# Designing a minibinder against a RovC-like DNA-binding domain

A tyrosine, offering both an aromatic face and a hydroxyl group, marks the helical site studied here. It belongs to a T6SS transcription factor RovC-like DNA-binding domain-containing protein from Alphaproteobacteria. All structures and binding outcomes below are computed predictions, not measurements.

Target sequence: MLGNENRMPKNIQDQPPDGLSLTEYDRAHMKLYLRLLDAASEGADWREVTAVLFGIDPQQDPKRARRMYEAHLARARWMTNNGYRQLVQSSQVQNKTD

Starting minibinder, 92 residues: NDLLEFLKELLKYVFRLARKLLKLDEGSEDYIKERERIKKNIRNIIEILKELGFTDEEIEEFFTSPLKAIGDDDAVREIIEEFIEEIRERLR

In silico complex, binder last:
């Protein structure tokens, strides 16, 4: 439709996982995470970011939209600083077990 | 492959950070923070490629091929190459 491949996957939750383990949610939203980081580094308005990337109206519930933005941005930073290493573990785990 | 796809997307993000770094005042807090973020991400990519068994030549191609395809200015390429060399010296 008018949406393109650059639109984020559907089923975006208000809160991403915040634990230490990489999840299926994280794998499904890697591009969302990187686009959030890109927008943040450009100083983009979080309201515009939530409208464009999450597809929600930040004016209807701005506190929810703000929390959603901040939680996903924090997870994106975790992913690029730490979480990506668990993708390596998935590739190598078979070598360490019997 | 999820890992290689992620690394390619992360590298594109790193290139965009490097372009933005060129617009910041050298010595500013923002410049210093962004420079360290770029460096950390490049280190992470190199470490993963080594863990996957890539040779030094294959690692160079991983970075160099996208730089050639982007056709970016020399300043971005120089920043990335400088970080790659610095990191390789530390991993020796």
């Amino acid at each position: 439709m008018l949406g393109n491949e650059n639109r984020m996957p559907k089923n975006i939750q208000d809160q991403p996982p915040d634990g230490l383990s990489l999840t299926e949610y994280d794998r499904a939203h890697m591009k969302l995470y990187l686009r959030l980081l890109d927008a943040a580094s450009e100083g983009a308005d979080w309201r515009e970011v939530t409208a464009v990337l999450f597809g929600i109206d930040p004016q209807q519930d701005p506190k929810r939209a703000r929390r959603m933005y901040e939680a996903h941005l924090a997870r994106a930073r975790w992913m690029t600083n730490n979480g990506y290493r668990q993708l390596v573990q998935s590739s190598q785990v078979q070598n360490k077990t019997d | 492959n999820d890992l290689l796809e992620f690394l390619k997307e992360l590298l594109k993000y790193v290139f965009r950070l490097a372009r933005k770094l060129l617009k910041l005042d050298e010595g500013s807090e923002d410049y210093i923070k962004e420079r360290e973020r770029i460096k950390k991400n490049i280190r992470n990519i190199i470490e993963i490629l080594k863990e996957l068994g890539f040779t030094d030549e294959e690692i160079e191609e991983f970075f160099t091929s996208p730089l050639k395809a982007i056709g970016d200015d020399d300043a971005v390429r120089e920043i990335i190459e400088e970080f790659i060399e610095e990191i390789r010296e530390r991993l020796r």

That tyrosine, Y84, shares a largely nonpolar surface with target M30, L34, L37, M79, T80, L87 and V88. The site also includes basic R27 and a polar patch of D38, S41 and E42. The binder meets it with helices 1 and 2. Every substitution is in the binder, and each mutant is built from, and compared with, the best design so far.

## Mutant 1

P66→Q is predicted to be beneficial. Neither side chain at this helix 3 position makes steady contact with the target, so the interface offers no explanation. Replacing proline may suit the helix by restoring a backbone hydrogen-bond donor. Q66 is carried forward.

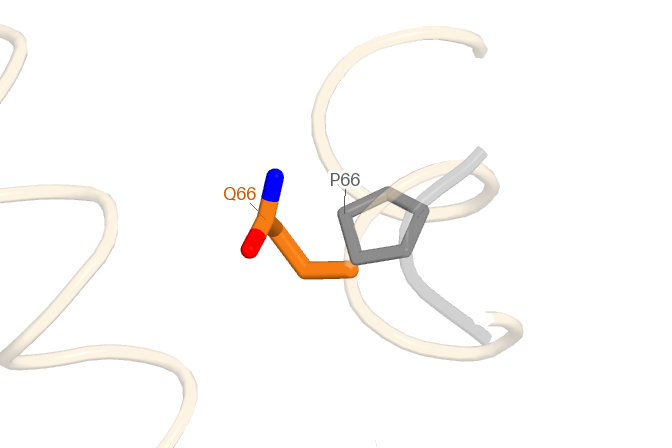
Binder P66→Q, with the old side chain gray and the new one orange; target residues, blue in these close-ups, are too distant to appear. These views use one predicted model apiece and draw its polar contacts as dashes; the text counts only contacts that most of the models share.

## Mutant 2

L10→I/Y13→F/K20→S/E51→D gives a large predicted loss, with no reliable bound arrangement. In helix 1, L10 had rested against target T80 and Y84, and Y13 against target L37 and D38, while K20 only grazed target S41. E51, in helix 2, had paired with target R85. Even conservative changes alter branching, reach or hydrogen bonding, but no single culprit can be identified. The mutant is discarded.

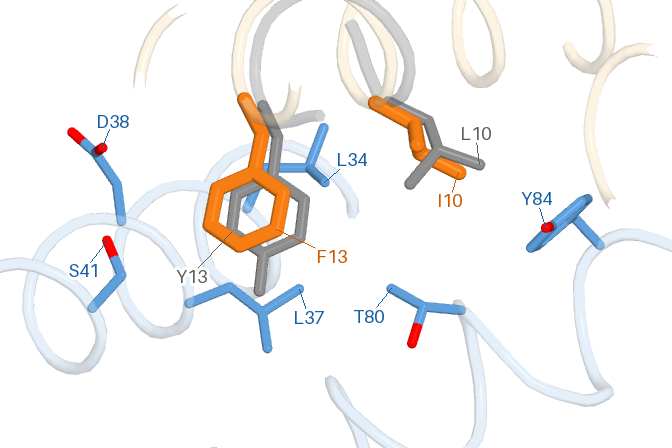
Binder Y13→F and L10→I near target L34, L37, D38, T80 and Y84.

## Mutant 3

With K20→R/I48→A/F54→W, the modelled interaction gets much stronger. Where lysine scarcely reached target S41, R20 hydrogen-bonds to it and forms salt bridges with target D38 and E42. Arginine's broad guanidinium group can serve several acceptors at once, a plausible fit for this patch.

In helix 2, A48 gives up most of isoleucine's packing against target Y84, R85 and V88. Loop position 54 remains out of contact, and binder F6 gains target T80. The credit cannot be divided, and all three substitutions are kept.

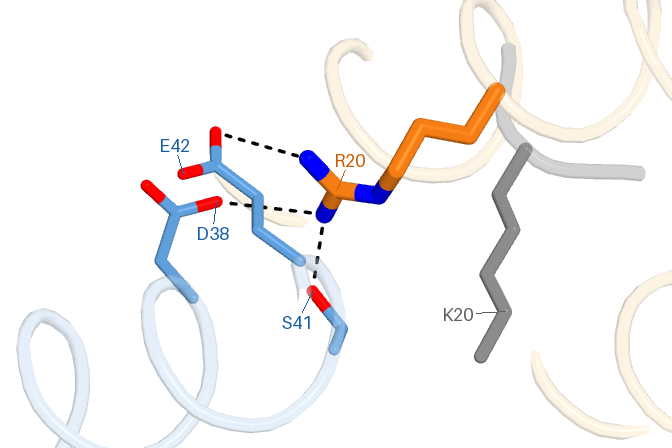
Binder K20→R beside target D38, S41 and E42.

## Mutant 4

L3→N/L17→A/E47→K is predicted to be neutral. Binder L3 had packed against target L87 and V88; asparagine keeps L87 and hydrogen-bonds to its backbone and to target R27. A17 loses a glancing contact with target S41, and K47 loses the salt bridge to target R85.

The binder shifts, gaining packing through Y13 and L52, while its D2 leaves target R27 and its F6 leaves target L34 and T80. Gains and losses may cancel. The substitutions are not retained.

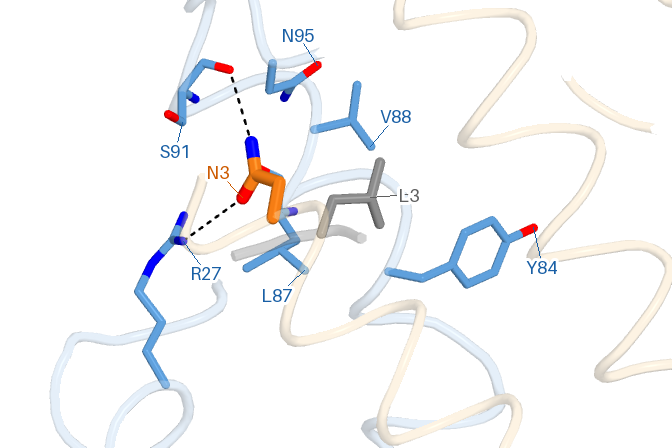
Binder L3→N among target R27, Y84, L87, V88 and S91.

## Mutant 5

D2→S/E9→Q/L10→M/L17→R makes a far poorer predicted binder, without a dependable placement. All four sit in helix 1. Serine removes the charge that paired with target R27, and glutamine neutralizes a side chain lying against target K31 and L34. Methionine reshapes the contact with target T80, and arginine adds bulk near target S41. Any of these could contribute, and none is kept.

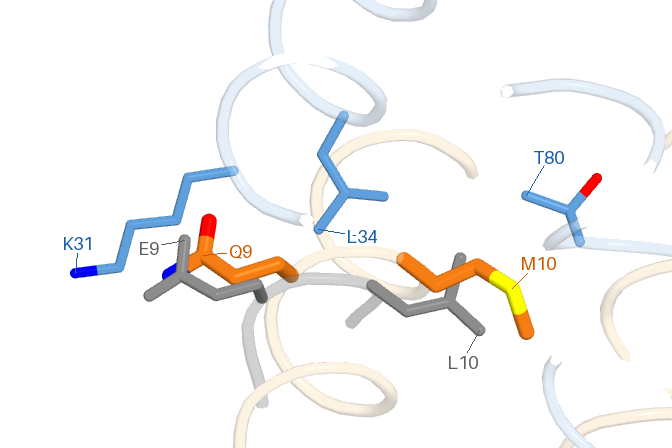
Binder L10→M and E9→Q near target K31, L34 and T80.

## Mutant 6

The predicted effect of R16→N/R90→L is positive. In helix 1, R16 had formed a salt bridge with target D38; the shorter N16 packs against that aspartate and hydrogen-bonds to it. Binder R20 also loses its bridge to D38, so this improvement comes with less charge pairing. A compact amide may fit better here, although position 90, out of contact in helix 4, could also matter. Both substitutions are carried forward.

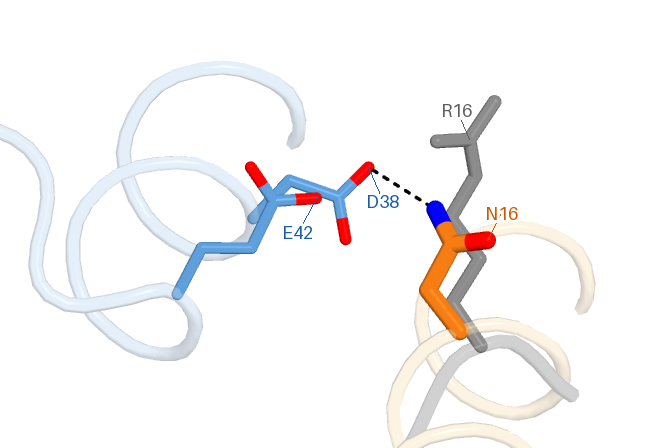
Binder R16→N beside target D38 and E42.

## Mutant 7

N16→K/E51→H is predicted to be deleterious. K16 trades asparagine's hydrogen bond and packing for a salt bridge to target D38. Binder R20 regains D38 but loses the backbone of target S41. H51 preserves glutamate's contacts with target V88 and Q92, and adds packing and a hydrogen bond to Q92.

The extra contacts do not explain the decline. A preference for asparagine over long cations at position 16 would fit mutant 6, but remains an inference. N16 and E51 stay.

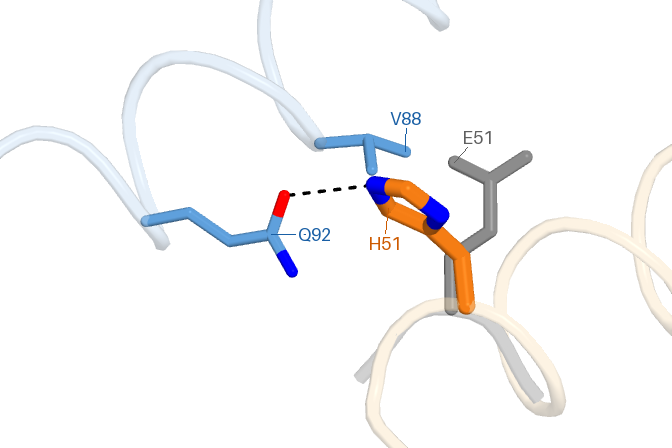
Binder E51→H beside target V88 and Q92.

## Mutant 8

F6→L/E9→V/L10→F/Y13→F has a strongly negative predicted effect, leaving no credible complex. Binder F6 had nestled among target M30, L34, M79, T80, Y84 and L87, while E9, L10 and Y13 all met target L34. The replacements are all hydrophobic, which suggests that this face of helix 1 needs particular shapes as well as nonpolar surface. The mutant is set aside.

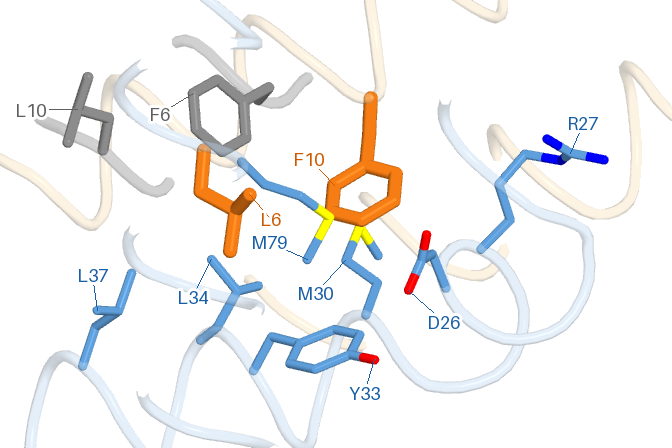
Binder F6→L and L10→F near target R27, M30, Y33, L34, L37 and M79.

## Mutant 9

For F6→L/R20→A/E51→R, the predicted loss is large and the binder's position becomes uncertain. Leucine may underfill the space of the F6 ring, alanine cannot reproduce R20's hydrogen bonds to target S41, and arginine reverses the charge beside target V88 and Q92. Separate parts of the interface change together, so the cause is unresolved. Nothing is retained.

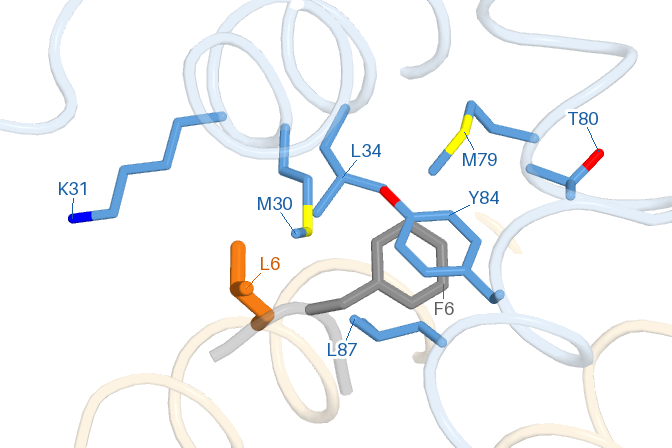
Binder F6→L among target M30, L34, M79, T80, Y84 and L87.

## Mutant 10

F6→S/L10→R/Y13→I/E51→D is predicted to be highly deleterious, and no convincing binding mode emerges. Serine removes the ring from the hydrophobic pocket, while arginine puts a charge where leucine met target L34 and T80. Isoleucine and aspartate shorten side chains that reached target L37 and V88, respectively. Lost nonpolar packing is a likely cause, and the mutant is dropped.

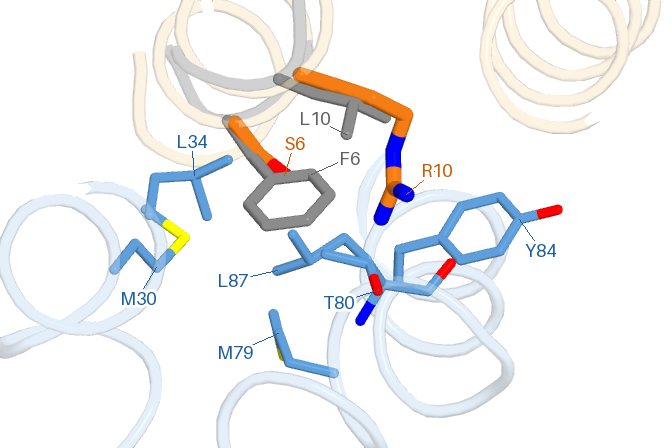
Binder F6→S and L10→R, laid onto the earlier design's pose, near target M30, L34, T80 and Y84.

## Mutant 11

N1→H/E5→G/F6→L/N44→F brings a large predicted loss, with no trustworthy docking. Binder N1 had only brushed target S91, and E5 had no steady partner, though glycine could loosen helix 1. Besides the smaller side chain at position 6, phenylalanine removes the amide through which binder N44, in helix 2, hydrogen-bonded to target Y84. Both changes disturb the tyrosine's surroundings. None of the four is kept.

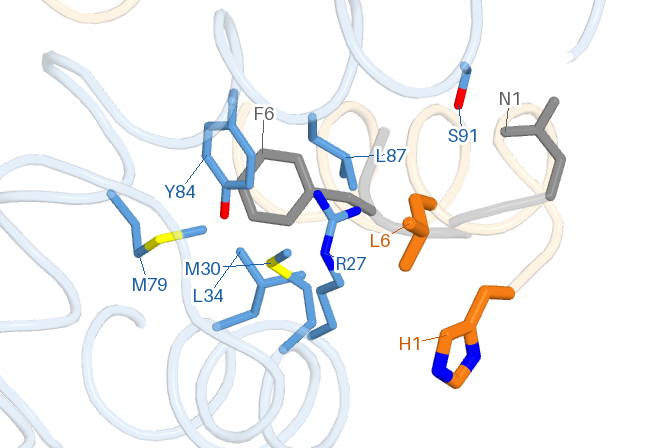
Binder F6→L and N1→H near target R27, M30, Y84, L87 and S91.

## Mutant 12

D30→K/E34→T/L52→V/I79→L yields a better predicted binder. In helix 2, L52 had only skimmed target V88, S91 and Q92, whereas the more compact V52 packs against V88. K30 just reaches target S41, and binder positions 34 and 79 remain out of contact. Binder R20 exchanges its hydrogen bond to the backbone of S41 for a salt bridge with target D38.

Closer packing may help, as may removing negative charge near the acidic patch, but neither is tested alone. All four substitutions are carried forward.

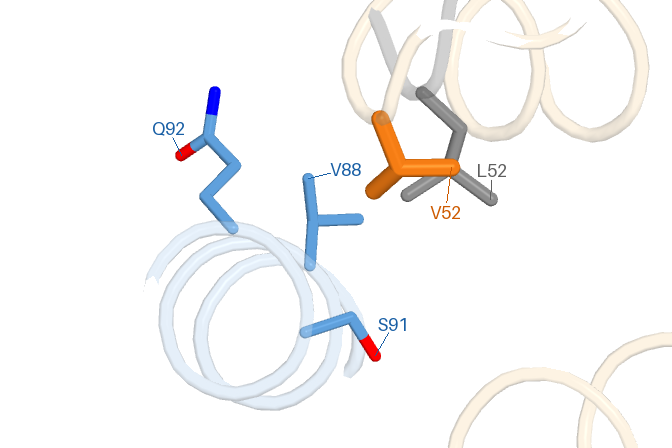
Binder L52→V beside target V88, S91 and Q92.

## Mutant 13

The modelled interaction gets much weaker with Y13→D/L17→I/A48→M/E58→M. Binder Y13 had covered target L34, L37 and D38; aspartate only grazes target L34 and R35 and brings a like charge near D38. Binder E5, F6 and E9 also lose packing.

I17 just touches target D38, and position 58 makes no steady contact. M48 packs more fully than alanine on target Y84 and V88, and binder K30 and R37 gain contacts, yet these do not compensate. Losing the tyrosine is the likeliest cause. The mutant is discarded.

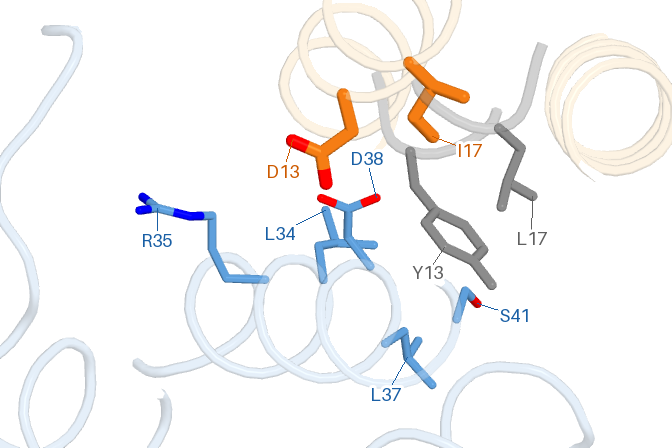
Binder Y13→D and L17→I near target L34, R35, L37, D38 and S41.

## Mutant 14

F6→L/L10→H is a much poorer predicted binder, with no well-defined complex. The aromatic ring leaves the pocket by target M79 and Y84, and a polar imidazole replaces the leucine against target L34. With only these two changes, the loss is traced to this turn of helix 1, though not to either residue alone. F6 and L10 stay.

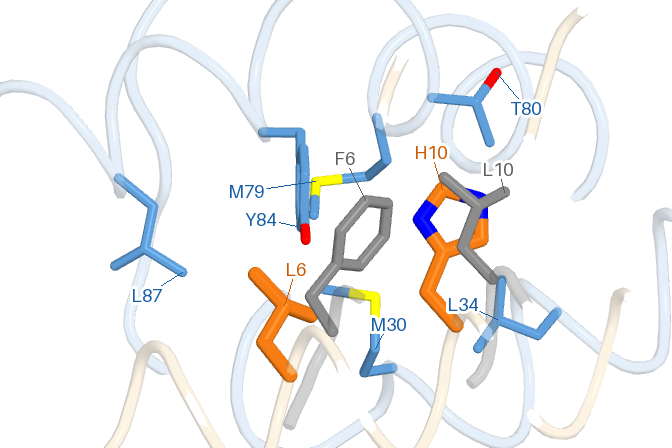
Binder F6→L and L10→H among target M30, L34, M79, T80, Y84 and L87.

## Mutant 15

The predicted effect of L10→R/N16→K/E51→D/V52→L is strongly negative, and the binder cannot be placed reliably. Arginine brings charge against target L34, lysine replaces the amide bonded to target D38, and both helix 2 changes reshape contacts with target V88. Binder F6 is unchanged, so its ring alone appears insufficient. The mutant is not kept.

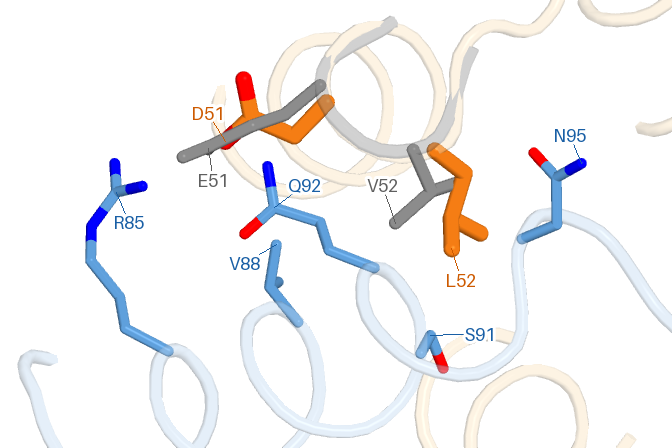
Binder V52→L and E51→D, laid onto the earlier design's pose, near target R85, V88, S91 and Q92.

## Mutant 16

K8→R/I70→A leaves predicted binding essentially unchanged. Neither position 8 in helix 1 nor position 70 in helix 3 steadily touches the target before or after, consistent with the neutral result. The best design so far stands.

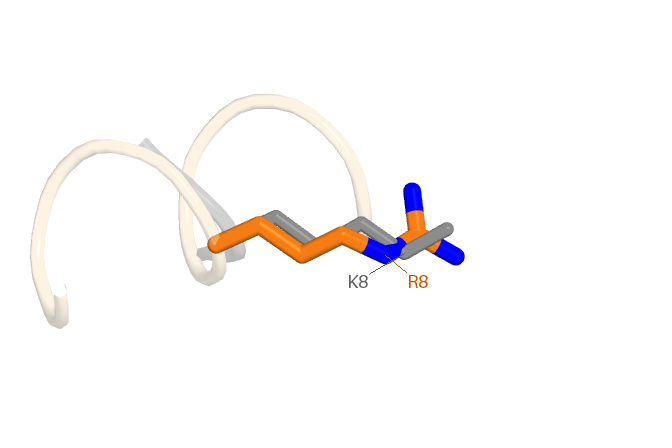
Binder K8→R, with no target residue close enough to be drawn.

## Mutant 17

E51→K/A69→K is predicted to be neutral. Like glutamate, K51 packs on target V88 and makes a backbone hydrogen bond with target Q92, neither of which needs a particular charge. Position 69, in helix 3, stays out of contact. Neither substitution is adopted.

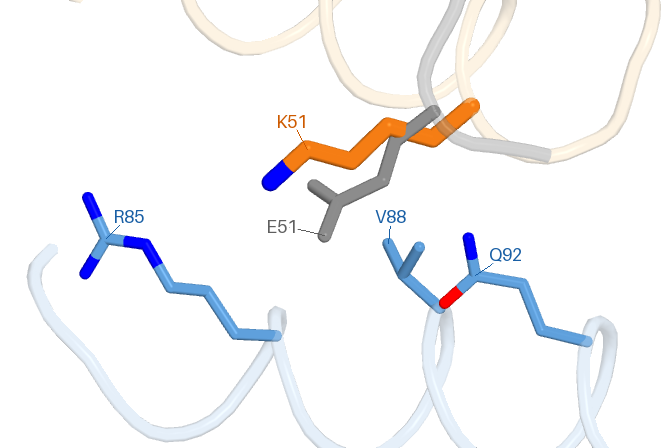
Binder E51→K near target R85, V88 and Q92.

## Mutant 18

L3→D/R20→F/K30→E produces a large predicted loss. D3 pairs with target R27 and hydrogen-bonds to target S90, keeping leucine's packing on target L87 but not on V88 or S91. F20 still rests on target E42, but cannot make arginine's salt bridges or its hydrogen bond to target S41. E30 loses a faint contact with S41.

The binder shifts: its L4, L7 and L10 gain packing, while its D2, E5 and F6 lose contacts. Since asparagine at position 3 was tolerated in mutant 4, losing R20 is a plausible cause, though the new negative charges may contribute. The mutant is dropped.

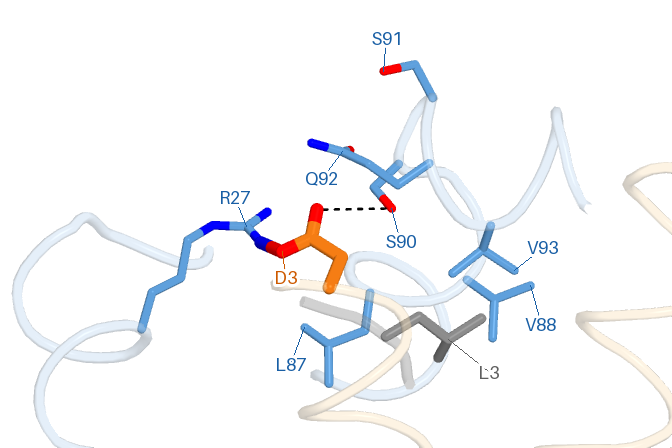
Binder L3→D among target R27, L87, V88, S90 and S91.

## Mutant 19

E51→K alone gives no appreciable predicted gain or loss. The contacts with target V88 and Q92 persist, although binder E5 leaves target M30. This isolates the substitution and shows that the model tolerates either charge here. E51 is retained.

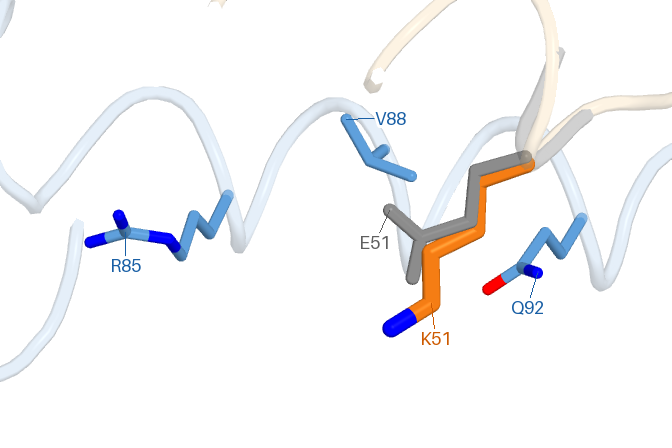
Binder E51→K beside target R85, V88 and Q92.

## The final design

The best design overall is mutant 12, a far better predicted binder than the start, with a confidently modelled interface. It carries R16→N/K20→R/D30→K/E34→T/I48→A/L52→V/F54→W/P66→Q/I79→L/R90→L.

Final sequence: NDLLEFLKELLKYVFNLARRLLKLDEGSEKYIKTRERIKKNIRNIIEALKEVGWTDEEIEEFFTSQLKAIGDDDAVRELIEEFIEEIRELLR

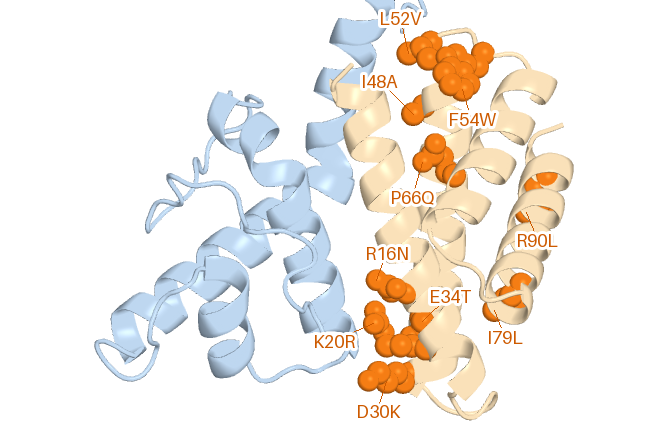
The final complex, with the target pale blue, the binder pale orange and side chains that differ from the start as orange spheres.

## What the target wants

The predictions favor a closely fitted hydrophobic face on binder helix 1: phenylalanine at 6 in the pocket by target M79 and Y84, leucine at 10 against target L34, and tyrosine at 13 across target L34, L37 and D38. Every mutant altering these positions suffers a large predicted loss, although none changes one alone.

At the target's D38, S41 and E42 patch, they favor arginine at binder position 20 and, more tentatively, asparagine at 16. In helix 2, N44 rests on target Y84, and the favored combination has small side chains, A48 and V52, near target V88. Position 51 accepts glutamate or lysine. Binder D2 pairs with target R27 and L3 covers target L87, though both can be rearranged without a predicted loss.

The predictions argue against shrinking the rings at 6 and 13, putting polar or charged groups at 10, or removing the cation at 20. They also caution against judging by added salt bridges, which appear in both better and poorer predicted binders.